# Fitting a nanobody to a Streptomyces L,D-transpeptidase family protein

A leucine on one of the target's helices anchors this site, with the nanobody's CDR2 gathered around it. The target is an L,D-transpeptidase family protein from Streptomyces, possibly a single domain of it. All structures here are computer models, and every effect on binding is predicted from them rather than measured.

Target sequence: MTEPPPVLLRPKDGSVPLGWEAIRVARFYGLQVLTRLNPPGTVVIDPVGQAVYLFVALGATGQWPPLPEQGRLTVTTSVDLPPASRRTPPGTYWLVPPSRGAIRLTNADALRKALADLLPEWTGGLR

Starting nanobody: QVQLVESGGGLVQPGRSLRLSCAASGYTSDIYMMAWYRQAPGKQRELVASIFSGGVTLYADSVKGRFTISRDNGKNTVYLQMNSLKPEDTAVYYCNVGYGSYWGQGTQVTVSS

Backbone model:
Amino acid sequence: MTEPPPVLLRPKDGSVPLGWEAIRVARFYGLQVLTRLNPPGTVVIDPVGQAVYLFVALGATGQWPPLPEQGRLTVTTSVDLPPASRRTPPGTYWLVPPSRGAIRLTNADALRKALADLLPEWTGGLR
Amino acid sequence: QVQLVESGGGLVQPGRSLRLSCAASGYTSDIYMMAWYRQAPGKQRELVASIFSGGVTLYADSVKGRFTISRDNGKNTVYLQMNSLKPEDTAVYYCNVGYGSYWGQGTQVTVSS
């Protein structure tokens, strides 16, 4: 099985270009997606916002069909990353932590397919 | 090396309970997810329940309300409490941790009158 390459955590000052974009999805669907990925990359969970964030290579969602409203599915580069040691609530925490200080990317095509299977209103899984 | 040991299976009548346990050893880092899967004869292995770090759980619809997954903090042991067992729950139950490559030997659960 092939894992995506690790990407270093991005400094806030922009001195290192962002190598990822994050997929935000409602917690209910995000947890289910994780059981369908083998394996997922780094994952952040936000208990207050009831959301899960997965990370893909920057630009990898460019060929995705338009995102559905179902699942509150969005793509963002703005994620408040938790402290490196935060593995439990309260607040956001690492459900799957970075590896050697770097965010591990999830394969974007695998993520799209897993999400499409869970979100029937999203046409990416139907053809 | 990583080892998974399942226990607690058996033959029981419908409506009864069983508690499965799985001890994981040989891991050097945090286990972010522990899960139970099951495989009935002639069927594909299916997810029964998952527990993630922080205590978040996920259940298959067919077991929701009857089964409870839990984890012993610091011991890398996961449990599956199976109440109100039905013949349809008959299967070999496997535990799995993290990246999906490591499986225990399985424990047989048979629910029969």

Numbering runs sequentially along each chain and follows no antibody scheme. Each step mutates the working design, the best so far, and is compared with it.

## The loops and the helix face

Q: Step 1 pairs Asp30→Leu in CDR1 with Gly54→Arg in CDR2. How does it fare?

A: It is a poorer predicted binder and is set aside. Asp30 forms a salt bridge with target Arg87, while Gly54 grazes the loop from Arg87 to Pro89. The variant has no reliable modelled pose. Leucine cannot keep the salt bridge, and the new arginine may repel Arg87, so either could be responsible.

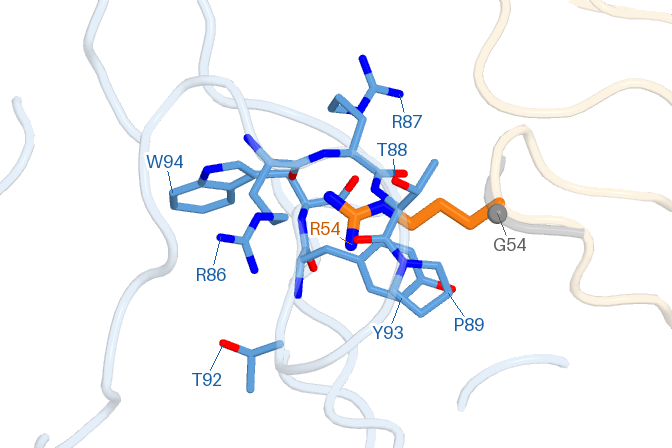
Gly54→Arg laid onto the earlier pose near target Arg87, Thr88 and Pro89, with the old side chain gray, the new one orange and target residues blue. Only one of the repeated predictions is pictured each time, with dashes for its possible hydrogen bonds; some don't hold up in repeat predictions, and the text doesn't count them.

Q: What does Val56→Trp, in CDR2, do in step 2?

A: It gives a far better predicted binder, which becomes the working design. Valine rests only on target Leu31. Tryptophan keeps that contact, extends to Arg27 and Pro47, and hydrogen-bonds to Tyr93. The backbone of binder Ser53 also gains a hydrogen bond to Tyr93. Longer reach and a polar ring nitrogen probably suit this partly greasy, partly polar surface.

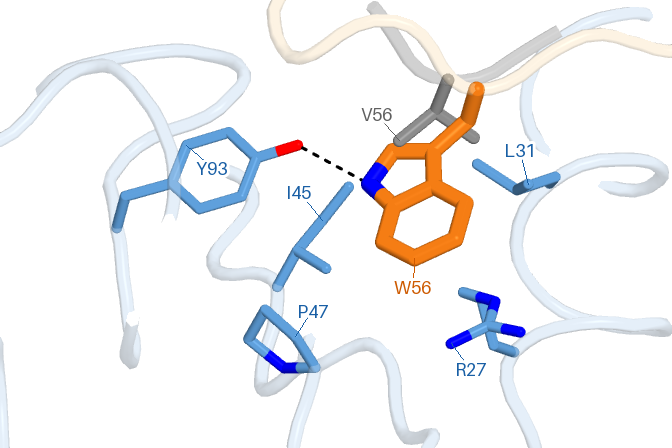
Val56→Trp among target Arg27, Leu31, Pro47 and Tyr93.

Q: Step 3 combines Tyr32→Phe in CDR1 with Trp56→Val. What follows?

A: The pair is predicted to be severely damaging, and no dependable pose emerges. Tyr32 lies against target Pro40, Leu95 and Val96, and phenylalanine removes only its hydroxyl. Restoring valine undoes step 2, which plausibly explains much of the loss and leaves the hydroxyl's value unknown.

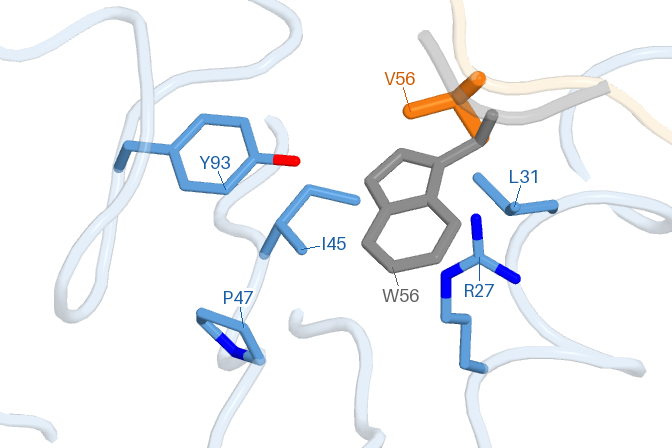
Trp56→Val beside target Arg27, Leu31, Pro47 and Tyr93.

Q: How does Leu58→Trp, in CDR2, turn out in step 4?

A: The result is a far poorer predicted binder. Leu58 sits against Leu31 and Gln32 on the target helix. The variant cannot be placed with confidence, perhaps because a broad, rigid ring is too large for that spot.

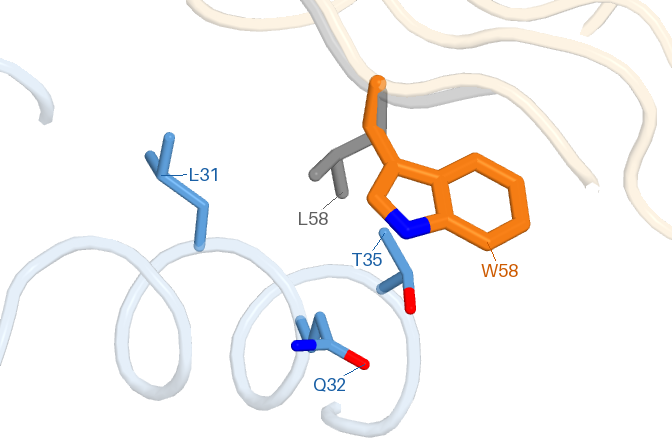
Leu58→Trp overlaid on the earlier pose, by target Leu31, Gln32 and Thr35.

## The leucine patch and its rim

Q: Step 5 tries Asp30→Glu with Phe52→Tyr in CDR2. What is the effect?

A: Together they are predicted to be highly damaging, leaving the pose uncertain. Asp30 pairs with target Arg87, and Phe52 nestles against Leu31, Leu34 and Leu95. Glutamate may hold the charge too far out, or tyrosine may push a hydroxyl into the leucines. This step cannot separate the two.

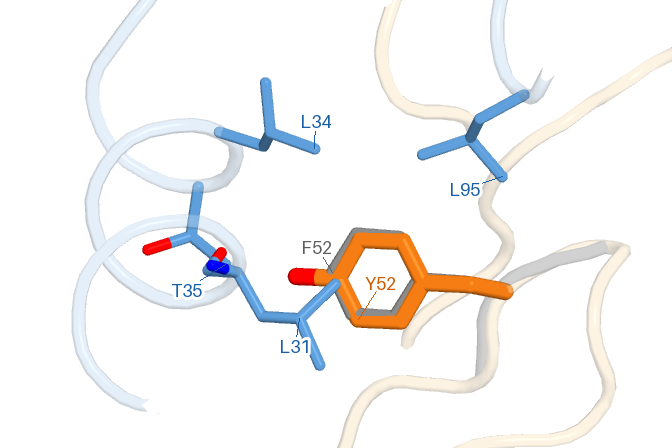
Phe52→Tyr superimposed on the earlier pose, facing target Leu31, Leu34 and Leu95.

Q: And Phe52→Ser alone, in step 6?

A: This is a much poorer predicted binder, with no trustworthy pose. A small, polar serine presumably cannot cover the target leucines that the phenyl ring spans.

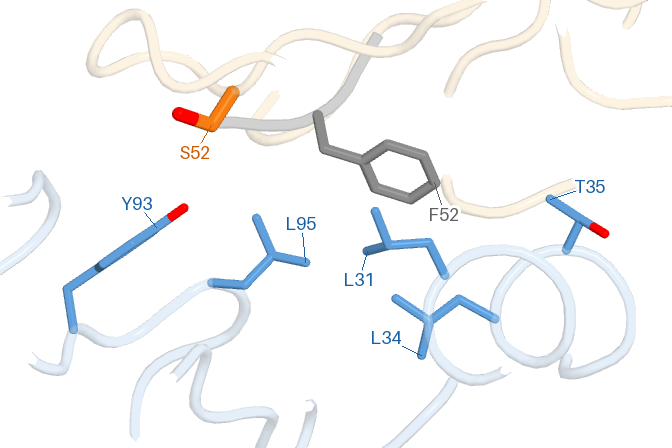
Phe52→Ser opposite target Leu31, Leu34 and Leu95.

Q: Step 7 introduces Gly54→Tyr and, in CDR3, Ser101→Asp. What happens?

A: The combination is predicted to be very damaging. Gly54 only brushes target Pro89 and Tyr93, and Ser101 only brushes Asn38. Such light contacts do not explain why the model fails to settle on a pose, though the glycine may leave little room for a ring.

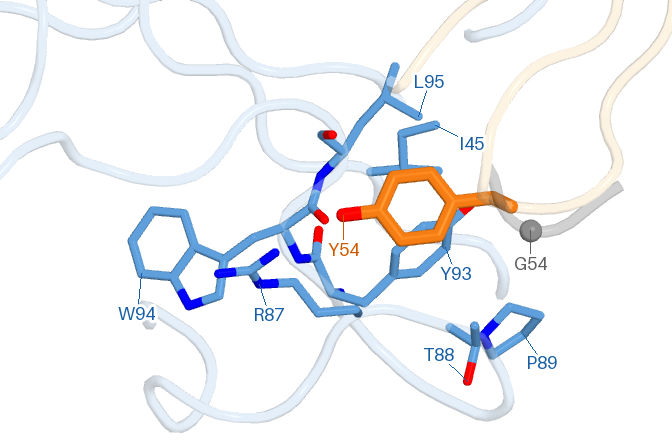
Gly54→Tyr laid onto the earlier pose near target Pro89 and Tyr93.

Q: What comes of Gly54→Leu with Leu58→Met in step 8?

A: A far poorer predicted binder results, without a reliable pose. Leucine adds bulk near target Pro89 and Tyr93, while methionine puts a more flexible chain where Leu58 meets Leu31 and Gln32. Each Gly54 replacement so far has lost ground, but always alongside another mutation.

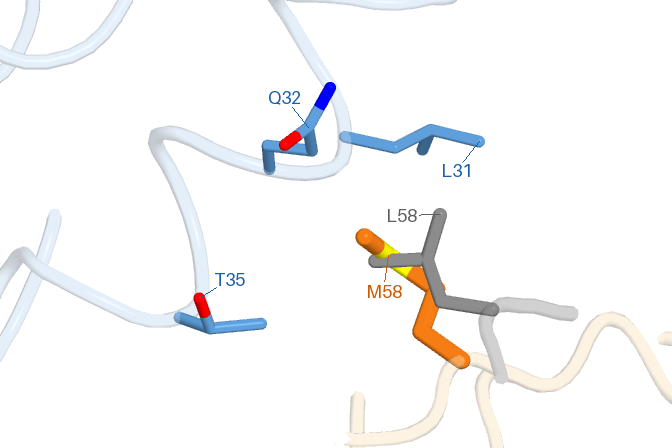
Leu58→Met next to target Leu31, Gln32 and Thr35.

Q: Step 9 makes Phe52→Leu and Trp56→Ile. How do they do?

A: They are predicted to be strongly damaging, and the placement becomes doubtful. Both side chains stay hydrophobic but shrink. Leucine probably covers less of the target's leucine patch, and isoleucine cannot make tryptophan's hydrogen bond to Tyr93.

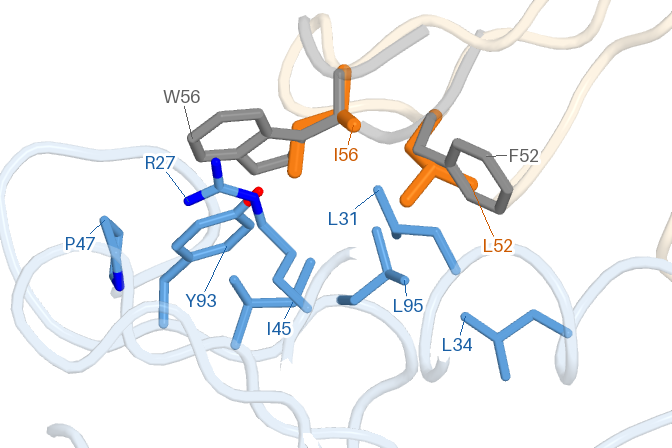
Trp56→Ile and Phe52→Leu overlaid on the earlier pose, with target Arg27, Leu31, Leu34, Tyr93 and Leu95.

Q: Where does Ser50→Asn in CDR2, joined by Trp56→Ala, leave step 10?

A: It yields a much poorer predicted binder with no convincing pose. Ser50 scarcely meets target Thr35, whereas Trp56 engages Arg27, Leu31, Pro47 and Tyr93. Cutting the tryptophan down to a methyl group is the likelier cause, although asparagine is not tested alone.

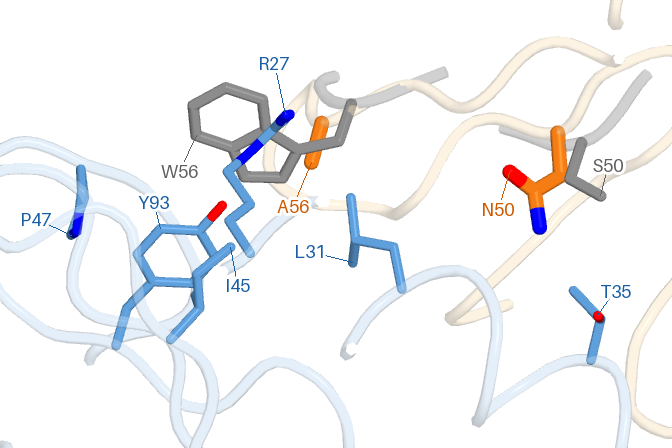
Trp56→Ala and Ser50→Asn with target Arg27, Leu31, Thr35 and Tyr93.

Q: Step 11 couples Ser53→Gly in CDR2 with Leu58→Ile. What is the outcome?

A: The pair is predicted to be badly damaging, and no pose is dependable. Ser53 bonds to target Tyr93 through its backbone, which glycine retains, and isoleucine is as greasy as the leucine lying on Leu31 and Gln32. The contacts offer no clear explanation.

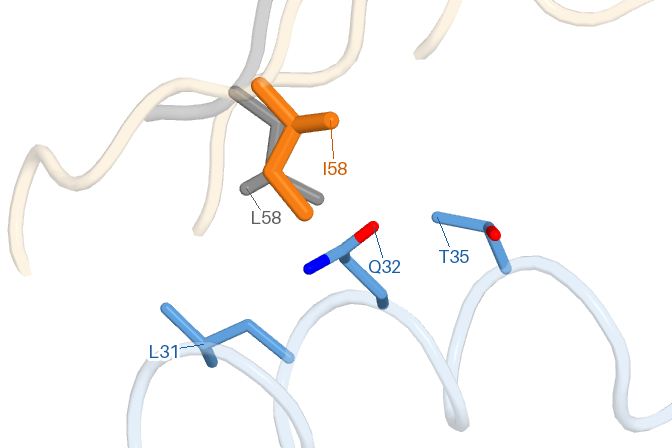
Leu58→Ile beside target Leu31, Gln32 and Thr35.

## Around target Arg27, Thr35 and Leu95

Q: Step 12 brings Trp56→Glu together with Tyr99→Met in CDR3. What changes?

A: The variant is a better predicted binder and takes over as the working design. Glu56 still touches target Leu31 and hydrogen-bonds to Tyr93, and it forms a salt bridge with Arg27. The Pro47 contact and Ser53's backbone hydrogen bond are lost. Met99 skims Asn38, where tyrosine had no steady contact.

Neither mutation is isolated, so credit is uncertain. Still, tryptophan and glutamate both reach Tyr93 with a polar group, which valine, isoleucine and alanine lack. That may matter more at position 56 than having a ring.

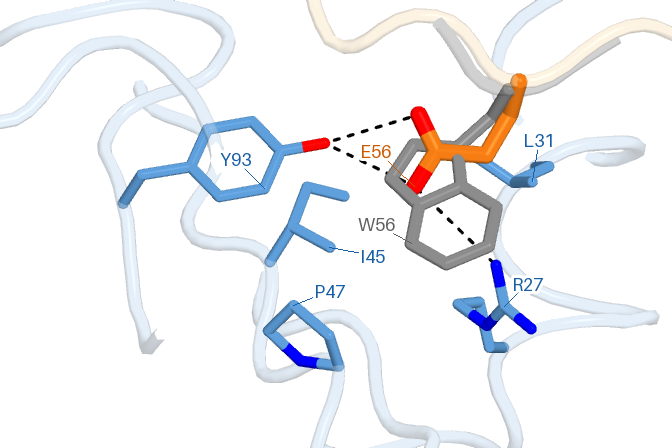
Trp56→Glu among target Arg27, Leu31 and Tyr93.

Q: How do Tyr32→Asp and Phe52→Tyr perform in step 13?

A: They make a far poorer predicted binder whose pose is unresolved. Aspartate puts a charge where a ring lay on target Pro40, Leu95 and Val96, and tyrosine adds a hydroxyl by the leucines. Both plausibly disturb nonpolar packing.

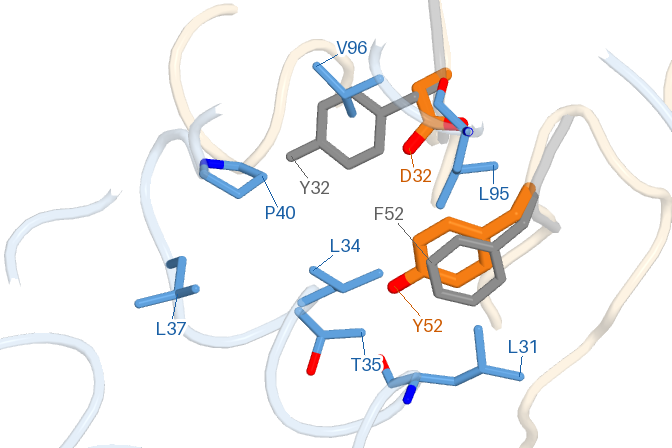
Tyr32→Asp and Phe52→Tyr laid onto the earlier pose, with target Leu31, Leu34, Pro40, Leu95 and Val96.

Q: What does Leu58→Ile do by itself in step 14?

A: It is predicted to be tolerated, with essentially no change, so the working design keeps leucine. Isoleucine meets the same target residues, Leu31 and Gln32. Given step 4, size seems to matter more here than branching.

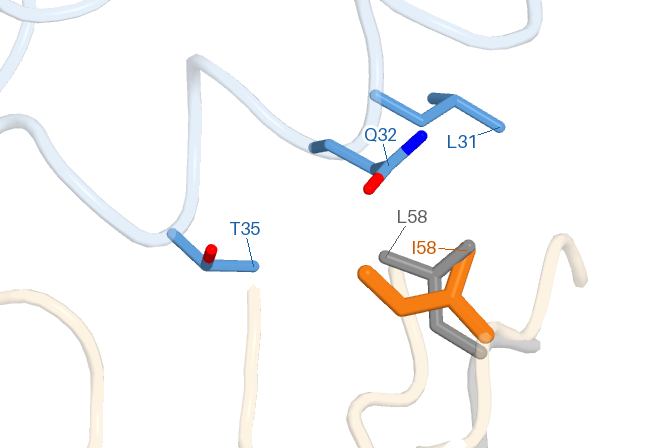
Leu58→Ile against target Leu31 and Gln32.

Q: Step 15 pairs Ser50→Pro with Ser53→Gly. What is the result?

A: The pair is predicted to be advantageous, and both mutations join the working design. Proline settles against target Thr35, which serine hardly reached. Gly53, like the serine before it, only grazes Thr88 and Leu95. The firmer Thr35 contact may explain the gain, but a change in loop shape from either mutation could contribute.

Both mutations from step 11 have now appeared without that step's loss, so their combination, or the Trp56 background, may have been the trouble.

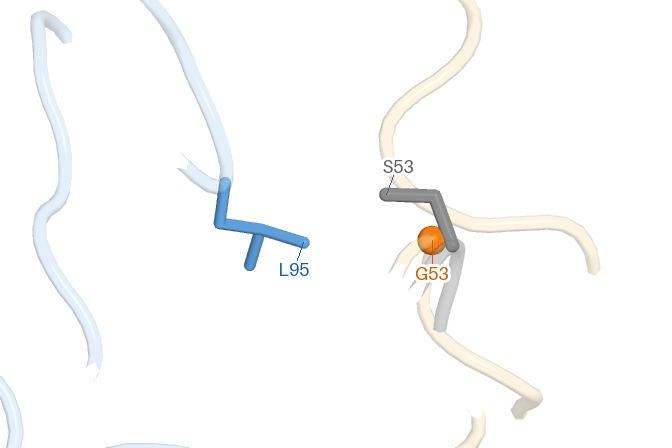
Ser53→Gly near target Leu95.

Q: What happens with Phe52→Val plus Leu58→Ile in step 16?

A: This variant is a much poorer predicted binder. Valine keeps target Leu95 but lets go of Leu31 and Leu34. The nanobody shifts, and Ile58 adds Phe28 to its Leu31 and Gln32 contacts. Packing is lost between binder Asp30 and target Arg87, Tyr32 and Pro40, and Pro50 and Thr35.

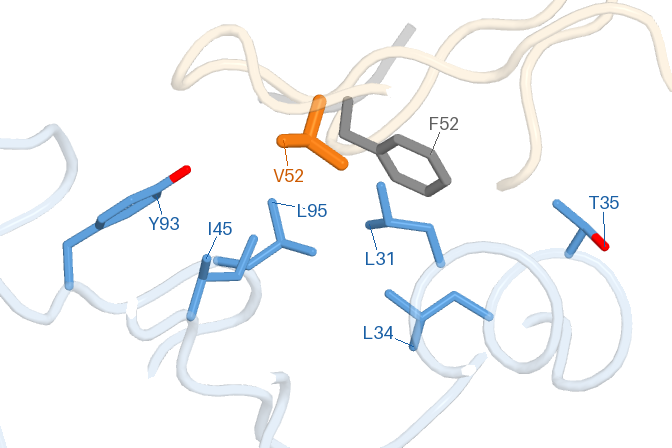
Phe52→Val with target Leu31, Leu34 and Leu95.

Q: And Phe52→Val on its own, in step 17?

A: It is predicted to be severely damaging, so valine alone can account for a loss like step 16's. Again it holds only target Leu95, and the pose moves. Binder Met33 picks up Leu34, but Asp30 stops packing against Arg87, Pro50 leaves Thr35, and Glu56 loses its hydrogen bond to Tyr93. The phenyl ring appears to position the rest of the interface.

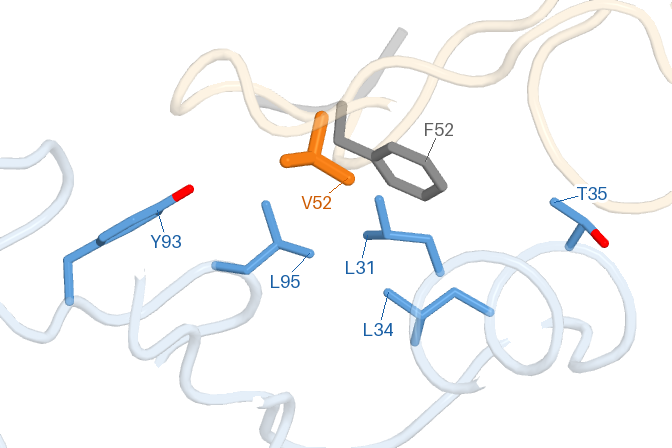
Phe52→Val facing target Leu31, Leu34, Tyr93 and Leu95.

Q: How does Phe52→His fare in step 18?

A: It gives a far poorer predicted binder that cannot be docked with confidence. Histidine keeps a flat ring, but a smaller and more polar one, probably a poor match for target Leu31, Leu34 and Leu95.

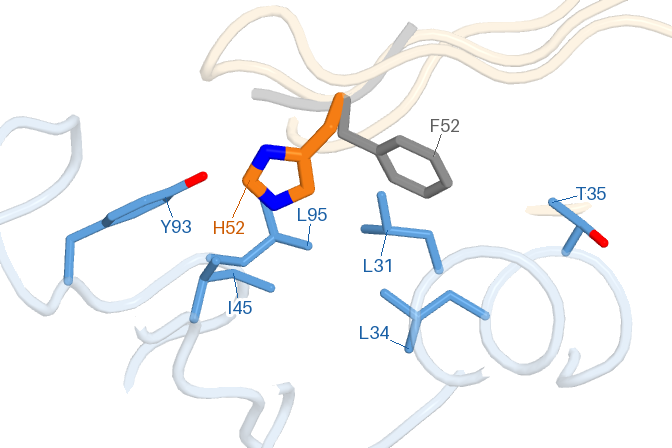
Phe52→His superimposed on the earlier pose, by target Leu31, Leu34 and Leu95.

## The whole interface

The best design overall comes from step 15 and carries Ser50→Pro, Ser53→Gly, Val56→Glu and Tyr99→Met. It is a far better predicted binder than the start, although its modelled interface is only moderately confident.

Final nanobody: QVQLVESGGGLVQPGRSLRLSCAASGYTSDIYMMAWYRQAPGKQRELVAPIFGGGETLYADSVKGRFTISRDNGKNTVYLQMNSLKPEDTAVYYCNVGMGSYWGQGTQVTVSS

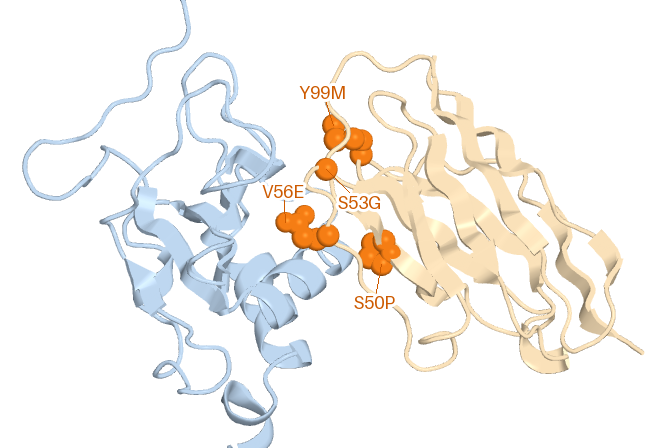
The final complex, with the target pale blue, the binder pale orange and side chains that differ from the start as orange spheres.

## What this target wants from a binder

Above all, the predictions favor phenylalanine at binder position 52, spanning target Leu31, Leu34 and Leu95. At position 56 they favor a long side chain that touches Leu31 and hydrogen-bonds to Tyr93, as tryptophan and glutamate do. Glutamate's salt bridge to Arg27 is less certain, since it does not appear in the final model. Position 58 suits leucine or isoleucine against Leu31 and Gln32.

Around this core, the favored design keeps Asp30 paired with target Arg87 and Tyr32 against Pro40, Leu95 and Val96, though neither is tested alone. Pro50, favored together with Gly53, joins binder Met33 and framework Leu47 at target Thr35, and the backbone of binder Gly100 hydrogen-bonds to Asn38.

The predictions argue against smaller or more polar residues at position 52, short nonpolar ones at 56 and tryptophan at 58. Bulk in place of Gly54 also looks unfavorable, although that evidence comes only from paired mutations.